Substitutions in a nanobody against sirohydrochlorin chelatase

The target is sirohydrochlorin chelatase from Phycicoccus: MTAAHALVLVAHGTRSPIGRARVRELVDGVRMLAPHRRVLLAHVDVEEPRVGDLLAHEGESADVVPLFLSAGVHVRQDVLDAARDVHGARVLEHLGMRPVITDLLVEAAQTLRGSGPVVLASAGSSNDRARAEVQALGERLAERLGREVMVGFVGGPGPSVEAAIATASAAEGIVTHLLAPGLFADLVAKHAGAQGIPVTAPLLDTDHGRAAVARDIVAHVAAAV

The starting nanobody, numbered sequentially like the target, is: QVKLQESGGGLVQPGESLTLSCAVSVRGLTILALGWYRQAPGKQREMVASIWVTGSIDYLDSVKGRFTVSRDNTKNTVKLQMNSLKPEDTAIYYCNALAFYDGYEKEYWGQGTQVTVSS

Here is the predicted structure of the unmutated complex.
């Protein structure tokens, strides 16, 4: 059957009910933009269905889009491993590498007044390359904004969000590099609150962010033909 | 790596108490939440009690006031004090950890311990 190619969106999974809702709202947006595609949601961990189980049941010919901001080799490899035995499964580039993410972060940062330093707060990773990608993103934001951008991580190695705020000396806001509300977003917001500075919403926590990401996913999949 | 080892299950009469304990071994990861889930025959696994890294504690509505979860970071244990037990509390109880994994949540489970409340 050459019917509609399956489009499998892979979230990591979260215990946060609001985080789950925002991801499902993104999936609904993708369905609206690609009504001829069979759009499915799978997870690496925490939630069902798991990506391995779902791909095993869908048969052949799937485009797999990892909904990850962090380029951790381990997480990407988990998706690749799940897809390994599925003939016709194609794993596309994760969201974190997409220009739409940079554009959304610039737009969010532009809501922060002033011209002084801001902190880019990211989840973190044990992977050096993943952390370097976030540092490079911070450099791109600094260029686009004409402001100093200090990178901080919620967990793992590298400067913490708290340390990045201290290094900035007079940080004027925090730009949230997280997809969805949840524990990590709450921790970032607590750091901002402790300093009395504004913080941007997670990317999928706005209608604009969800719409922009949904459009990018559909364009990405169409271009990958 | 996270390893979880439960103990303290058993057979009890309605109205009695039981304490479950879970030894937690963590290497190279940060724990975001620790707690207890249960699964009765023919039912889905459900959260009973969770302690978050923020200090917040969540309980299943049907156990509030009867069950108390506590954590001893010095001894690396999490305990579930179960008072006023009812036959409906009969289940396999699992220790659960939610950890930071490469920027994401990852779940770890113990082997489970049986709690049976006679009817």
């Amino acid at each position: 059957m050459t019917a509609a190619h399956a489009l499998v969106l892979v979230a990591h999974g979260t215990r946060s009910p609001i985080g789950r809702a925002r991801v499902r709202e993104l999936v609904d947006g993708v369905r609206m933009l690609a009504p001829h595609r069979r759009v499915l949601l799978a997870h690496v961990d925490v939630e069902e269905p798991r990506v391995g189980d779902l791909l095993a049941h869908e048969g052949e010919s799937a485009d797999v889009v990892p909904l990850f901001l962090s380029a951790g080799v381990h997480v990407r490899q988990d998706v690749l491993d799940a897809a390994r035995d599925v003939h016709g499964a194609r794993v596309l580039e994760h969201l974190g590498m997409r220009p739409v993410i940079t554009d959304l972060l610039v737009e969010a940062a532009q809501t922060l007044r002033g011209s002084g330093p801001v902190v880019l707060a990211s989840a973190g990773s044990s992977n050096d390359r993943a952390r370097a990608e976030v540092q490079a993103l911070g450099e791109r934001l600094a260029e686009r904004l004409g402001r100093e951008v200090m990178v901080g991580f919620v967990g793992g190695p590298g400067p913490s969000v708290e340390a990045a705020i201290a290094t900035a000396s007079a940080a004027e806001g925090i730009v949230t590099h997280l997809l969805a509300p949840g524990l990590f977003a709450d921790l970032v917001a607590k750091h901002a609150g402790a300093q009395g500075i504004p913080v941007t919403a997670p990317l999928l926590d706005t209608d604009h962010g969800r719409a922009a990401v949904a459009r990018d996913i559909v364009a990405h999949v169409a271009a990958a033909v | 790596q996270v390893k979880l080892q439960e103990s303290g299950g058993g057979l009890v009469q309605p109205g009695e108490s039981l304490t479950l304990s879970c030894a937690v071994s963590v290497r190279g990861l940060t724990i975001l939440a620790l707690g207890w889930y249960r699964q009765a025959p023919g039912k889905q696994r459900e959260m009973v009690a969770s302690i978050w890294v923020t200090g917040s504690i969540d309980y299943l509505d049907s156990v509030k006031g009867r069950f108390t979860v506590s954590r001893d970071n010095t001894k690396n244990t999490v305990k579930l004090q179960m008072n006023s037990l009812k036959p409906e509390d009969t289940a396999i109880y699992y220790c659960n950890a939610l950890a930071f994994y490469d920027g994401y949540e990852k779940e770890y489970w113990g082997q489970g311990t049986q709690v049976t409340v006679s009817s």

All structures and binding outcomes here are computed predictions, not measurements.

Candidate 1. D102E and Y104W, both in the binder's CDR3, are together expected to reduce affinity relative to the start. D102 originally lies against target G72 and hydrogen bonds to S125, while Y104 rests on target H12, F68 and V75. Both replacements are larger and may crowd the site, but the complex cannot be modelled reliably. The start remains the best design so far.

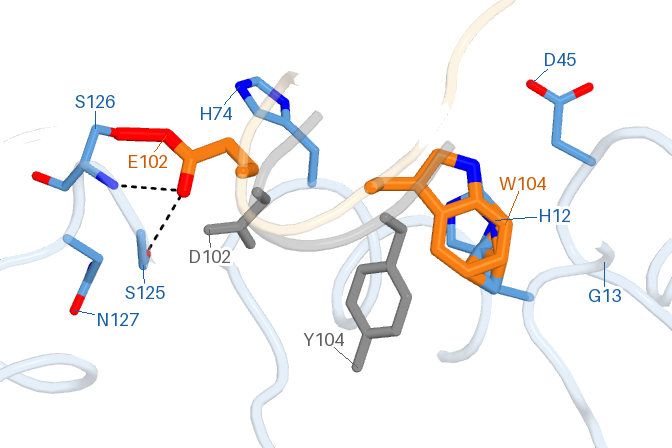
D102E and Y104W near target H12, H74 and S125, with old side chains gray, new ones orange and target residues blue. Dashes in these pictures mark polar contacts in a single prediction; the description keeps to bonds found in a majority of the models.

Candidate 2. Pairing D102L with Y104W underperforms the start by a wide margin in silico. Again there is no dependable binding geometry. Only position 102 differs from the previous candidate, so the steeper loss suggests that leucine, whose side chain cannot hydrogen bond to target S125, suits this spot less than an acid does.

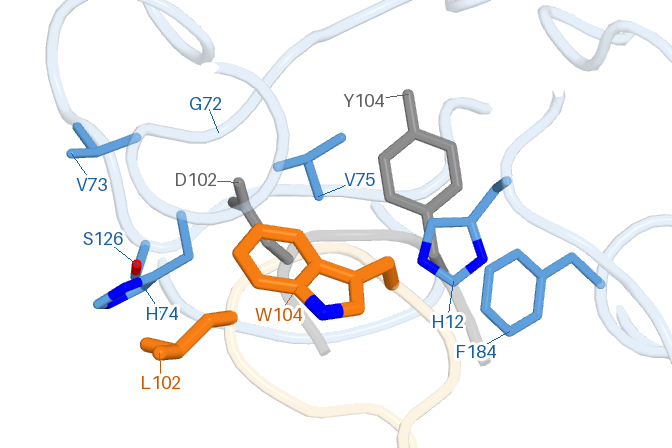
D102L and Y104W with target H12, G72, H74 and V75.

Candidate 3. K106Q, in CDR3, is expected to reduce affinity compared with the start. The lysine forms a salt bridge with target D45, which neutral glutamine cannot reproduce. Lost charge pairing is a plausible cause, although the variant's placement is too uncertain to confirm it.

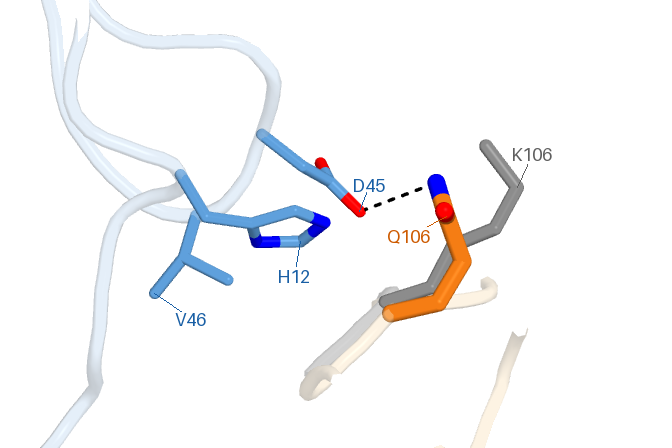
K106Q beside target H12, D45 and V46.

Candidate 4. With L32M in CDR1 and D102L in CDR3, the nanobody greatly underperforms the start in silico. L32 normally makes hydrophobic contact with L183 and F184 on a target helix; the new contacts cannot be assigned. D102L has now appeared in two large losses, which casts suspicion on it and leaves the methionine's effect unknown.

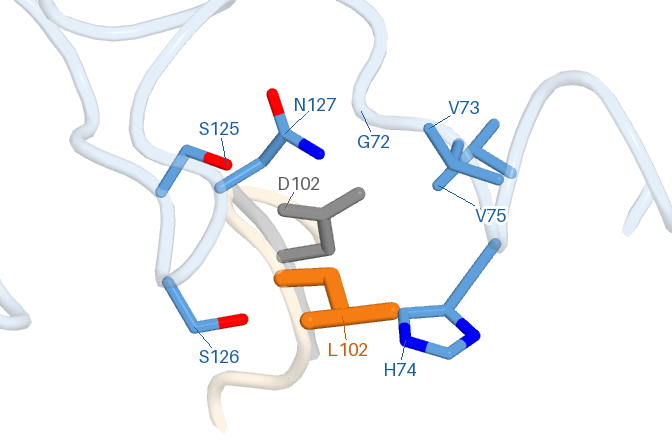
D102L among target G72, H74, V75 and S125.

Candidate 5. W52Y in CDR2 and Y104G in CDR3 are expected to enhance affinity greatly over the start. Y52 lies against target R15, as the tryptophan did. G104 gives up the ring's packing on target H12, F68 and V75 and only grazes H12 and F184. Elsewhere, binder V53 and T54 reach target L187 and binder F100 reaches S125, while E105 loses a backbone hydrogen bond to target H12. Glycine may let CDR3 settle more comfortably, though this pair alone cannot assign the credit. Both substitutions are carried forward.

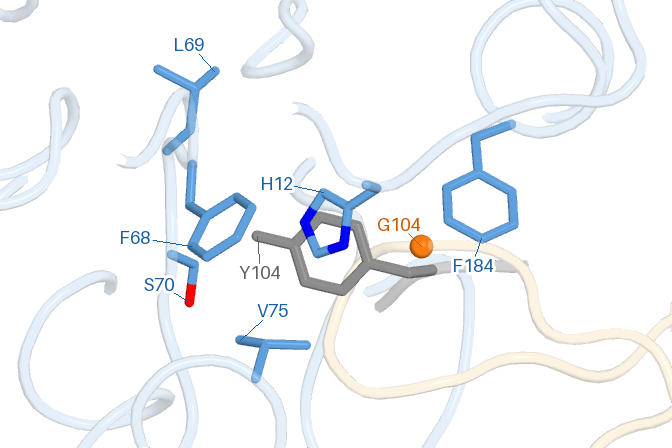
Y104G with target H12, F68, V75 and F184.

Candidate 6. Y52N with E105D, in CDR3, underperforms the best design so far in silico. Position 52 trades target R15 for L183. E105 hydrogen bonds to target T14 and the backbone of R15, whereas the shorter aspartate only brushes that loop. The recently gained T54 and F100 contacts also disappear. Reduced reach at either substituted position could be responsible.

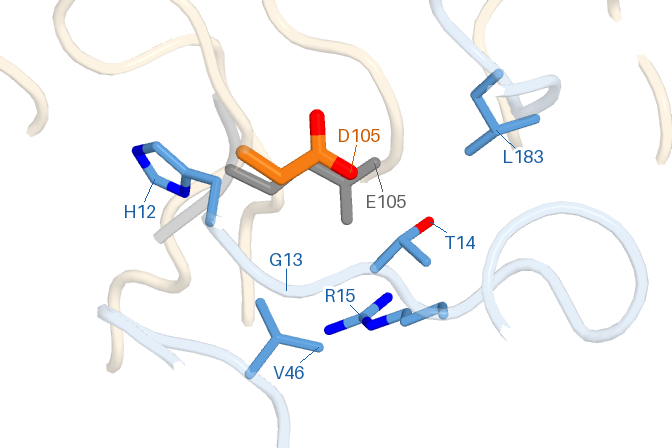
E105D beside target H12, G13, T14 and R15.

Candidate 7. K106H is expected to leave affinity about unchanged. In the best design so far, the lysine rests against target D45, and histidine replaces this with a hydrogen bond. Other contacts shift both ways: binder T30 gains target V154, for example, while F100 loses target G124 and S125. Histidine can carry some positive charge near an acid, which might explain why it is tolerated where glutamine, on the starting background, is not. K106 stays.

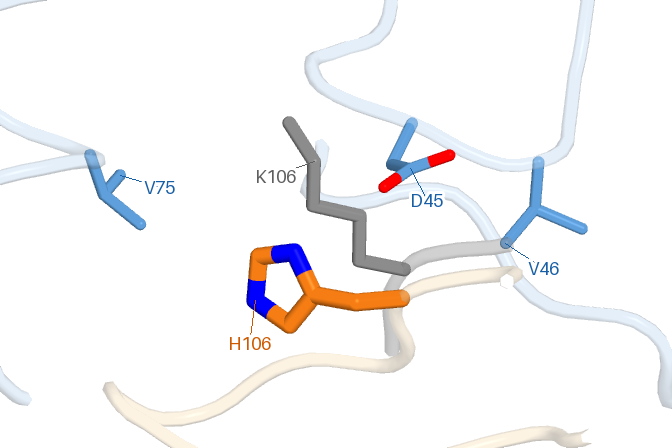
K106H with target D45, V46 and V75.

Candidate 8. A large reduction in affinity is expected from E105Y. Tyrosine keeps the hydrogen bond to the target R15 backbone but leaves T14 to lie against V46, L183 and F184. Nearby, binder E107 loses its backbone hydrogen bond to target D45 and its contact with V46. The ring seems to win hydrophobic contact at the expense of a polar network, and it is not retained.

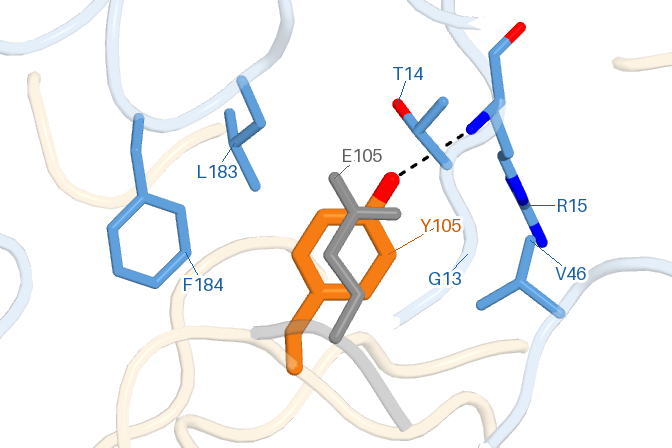
E105Y among target T14, R15, V46, L183 and F184.

Candidate 9. E107D, in CDR3, outperforms the best design so far in silico and takes its place. Aspartate keeps the salt bridge to target R15 and the backbone hydrogen bond to D45, remains near D45's like charge, and no longer touches V46. Binder Y37 now packs against R15, and binder S50 and Y52 hydrogen bond to it. The shorter acid may hold this arginine where more of the nanobody can engage it, apparently outweighing the loss of E105's contacts with target T14 and R15.

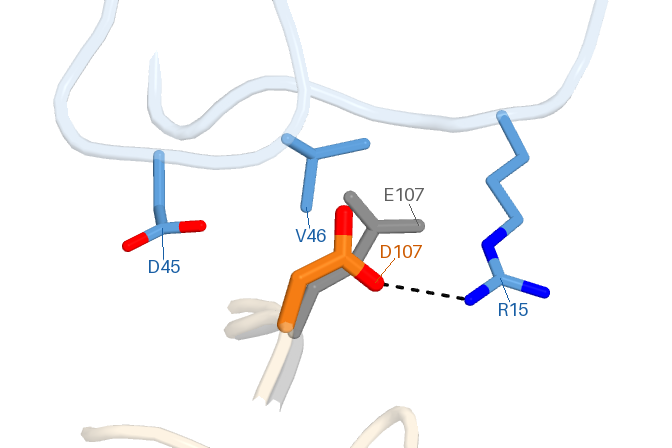
E107D with target R15, D45 and V46.

Candidate 10. Combining G103W in CDR3 with the reversion D107E is expected to reduce affinity sharply. G103 pairs backbone to backbone with target G124. Tryptophan loses that bond, forming a backbone hydrogen bond to target H12 and pressing against L69, S70, A123, S125 and V134. E107 keeps the salt bridge, but the R15 contacts gained with D107 vanish. The reversion probably explains part of the drop and a displaced backbone at 103 the rest. Neither change is kept.

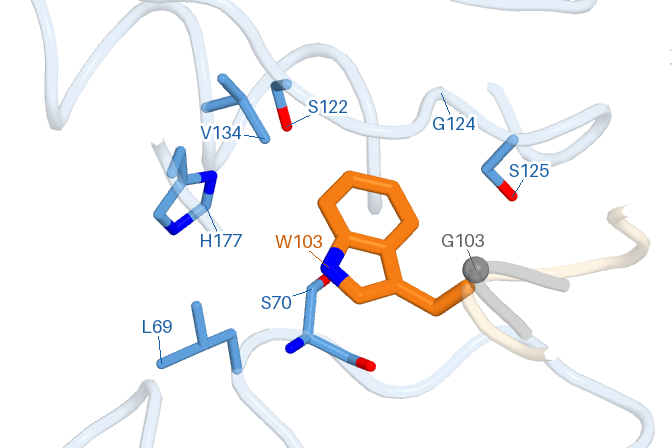
G103W among target L69, S70, G124, S125 and V134.

Candidate 11. G104Y, restoring the starting residue, heavily underperforms the best design so far in silico. The ring returns to target H12, F68 and V75 and hydrogen bonds to the S70 backbone. However, binder Y101 loses its contact with target V75 and its hydrogen bond to D78, and Y52 loses its bond to target R15. This single substitution isolates a preference for glycine over tyrosine, suggesting that Y104G contributes much of candidate 5's gain. Bulk here probably keeps neighbouring residues from seating well.

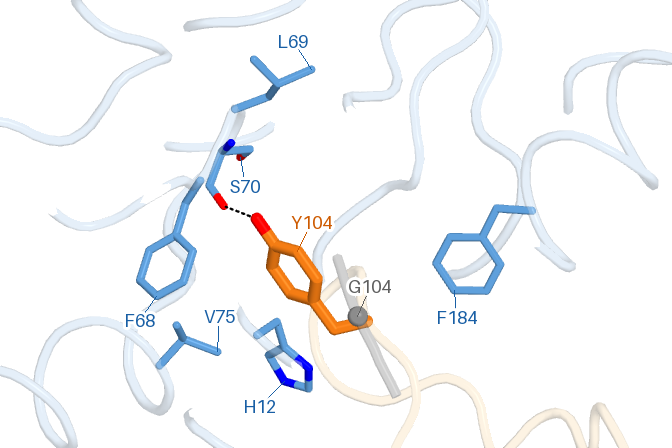
G104Y with target H12, F68, S70 and V75.

Candidate 12. Together, G103L and G104N are expected to reduce affinity substantially. No trustworthy pose emerges, so the fate of the backbone bond to target G124 is unknown. Consecutive glycines permit turns that other residues adopt poorly, and the loop may need that freedom or simply lack room for side chains. Both glycines stay.

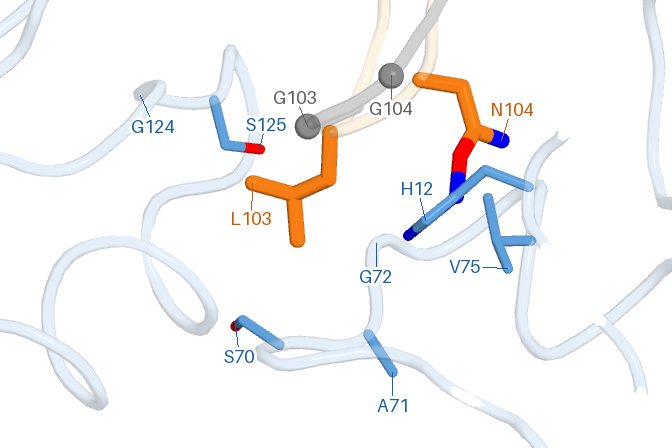
G103L and G104N near target H12, S70, V75 and G124.

Candidate 13. T30L in CDR1 with F100M in CDR3 outperforms the best design so far in silico, and both are carried forward. T30 has no consistent partner, whereas leucine reaches target V154 and G155. Methionine keeps phenylalanine's contacts with target G124, G155 and F184 but gives up A123 and S125. Binder E105 regains its bonds to target T14 and the R15 backbone, while S50 and Y52 lose theirs to R15. The benefit could come from added hydrophobic contact at 30, a more adaptable side chain at 100, or both.

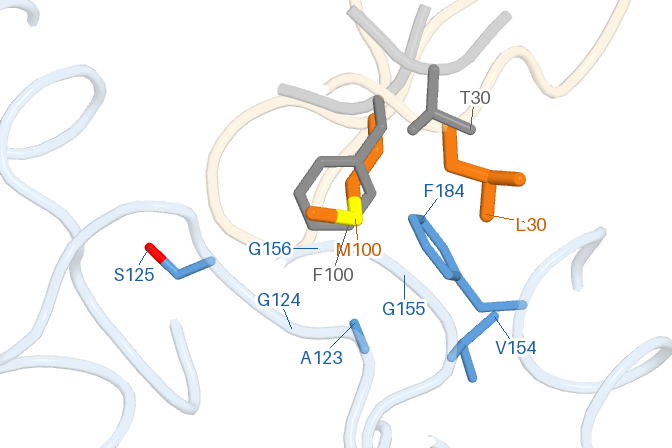
T30L and F100M with target G124, V154, G155 and F184.

Candidate 14. L32F with G103R markedly underperforms the best design so far in silico, and its binding mode is unresolved. Phenylalanine may be too large where leucine meets target L183 and F184, and arginine may disrupt the backbone pairing with target G124. The two effects cannot be separated, although every candidate replacing G103 suffers a large predicted loss.

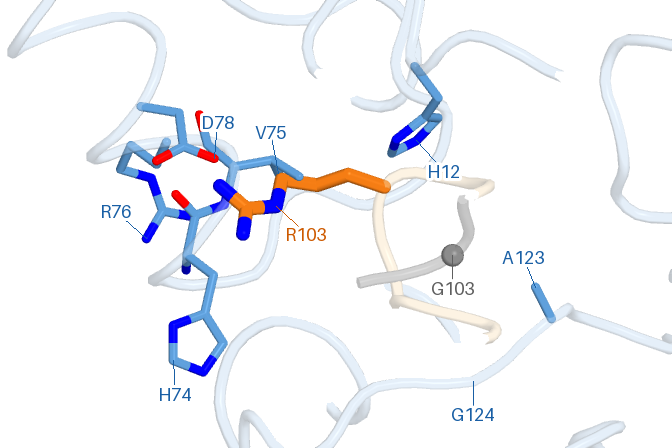
G103R, laid onto the earlier design's pose, with target H12, H74, D78 and G124.

The best design overall is candidate 13, which carries T30L, W52Y, F100M, Y104G and E107D. Its interface is predicted with confidence, and it far outperforms the start in silico. Its sequence is: QVKLQESGGGLVQPGESLTLSCAVSVRGLLILALGWYRQAPGKQREMVASIYVTGSIDYLDSVKGRFTVSRDNTKNTVKLQMNSLKPEDTAIYYCNALAMYDGGEKDYWGQGTQVTVSS

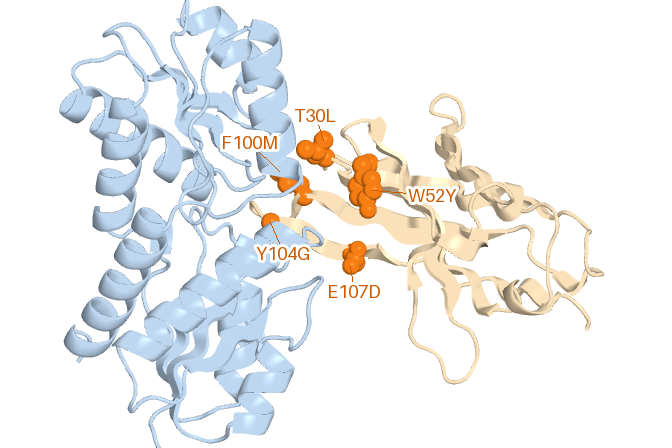
The whole final complex, with the target pale blue, the binder pale orange and side chains that differ from the start as orange spheres.

The predictions favor a binder whose CDR3 carries most of the interface, with glycines at 103 and 104. The evidence is direct at 104, while 103, which pairs with the target G124 backbone, is only ever changed alongside another position. Around them, the preferred side chains are polar and of particular lengths: aspartate at 102 for target S125 and the H74 and V75 backbone, glutamate at 105 for target T14 and R15, and lysine or histidine at 106 for target D45. Aspartate at 107 pairs with target R15, which binder Y37, N96 and L98 also engage, and binder Y101 meets the helical residues H74, V75 and D78 of the target.

The favored design also covers the target's nonpolar surface, with leucine at 30 against V154 and G155, and binder L32, Y52, V53 and M100 along target L183, F184 and L187. The predictions argue against bulk at 103 or 104, leucine at 102, tyrosine at 105 and glutamine at 106. Extra contacts from a large CDR3 side chain do not appear to repay disturbing its neighbours.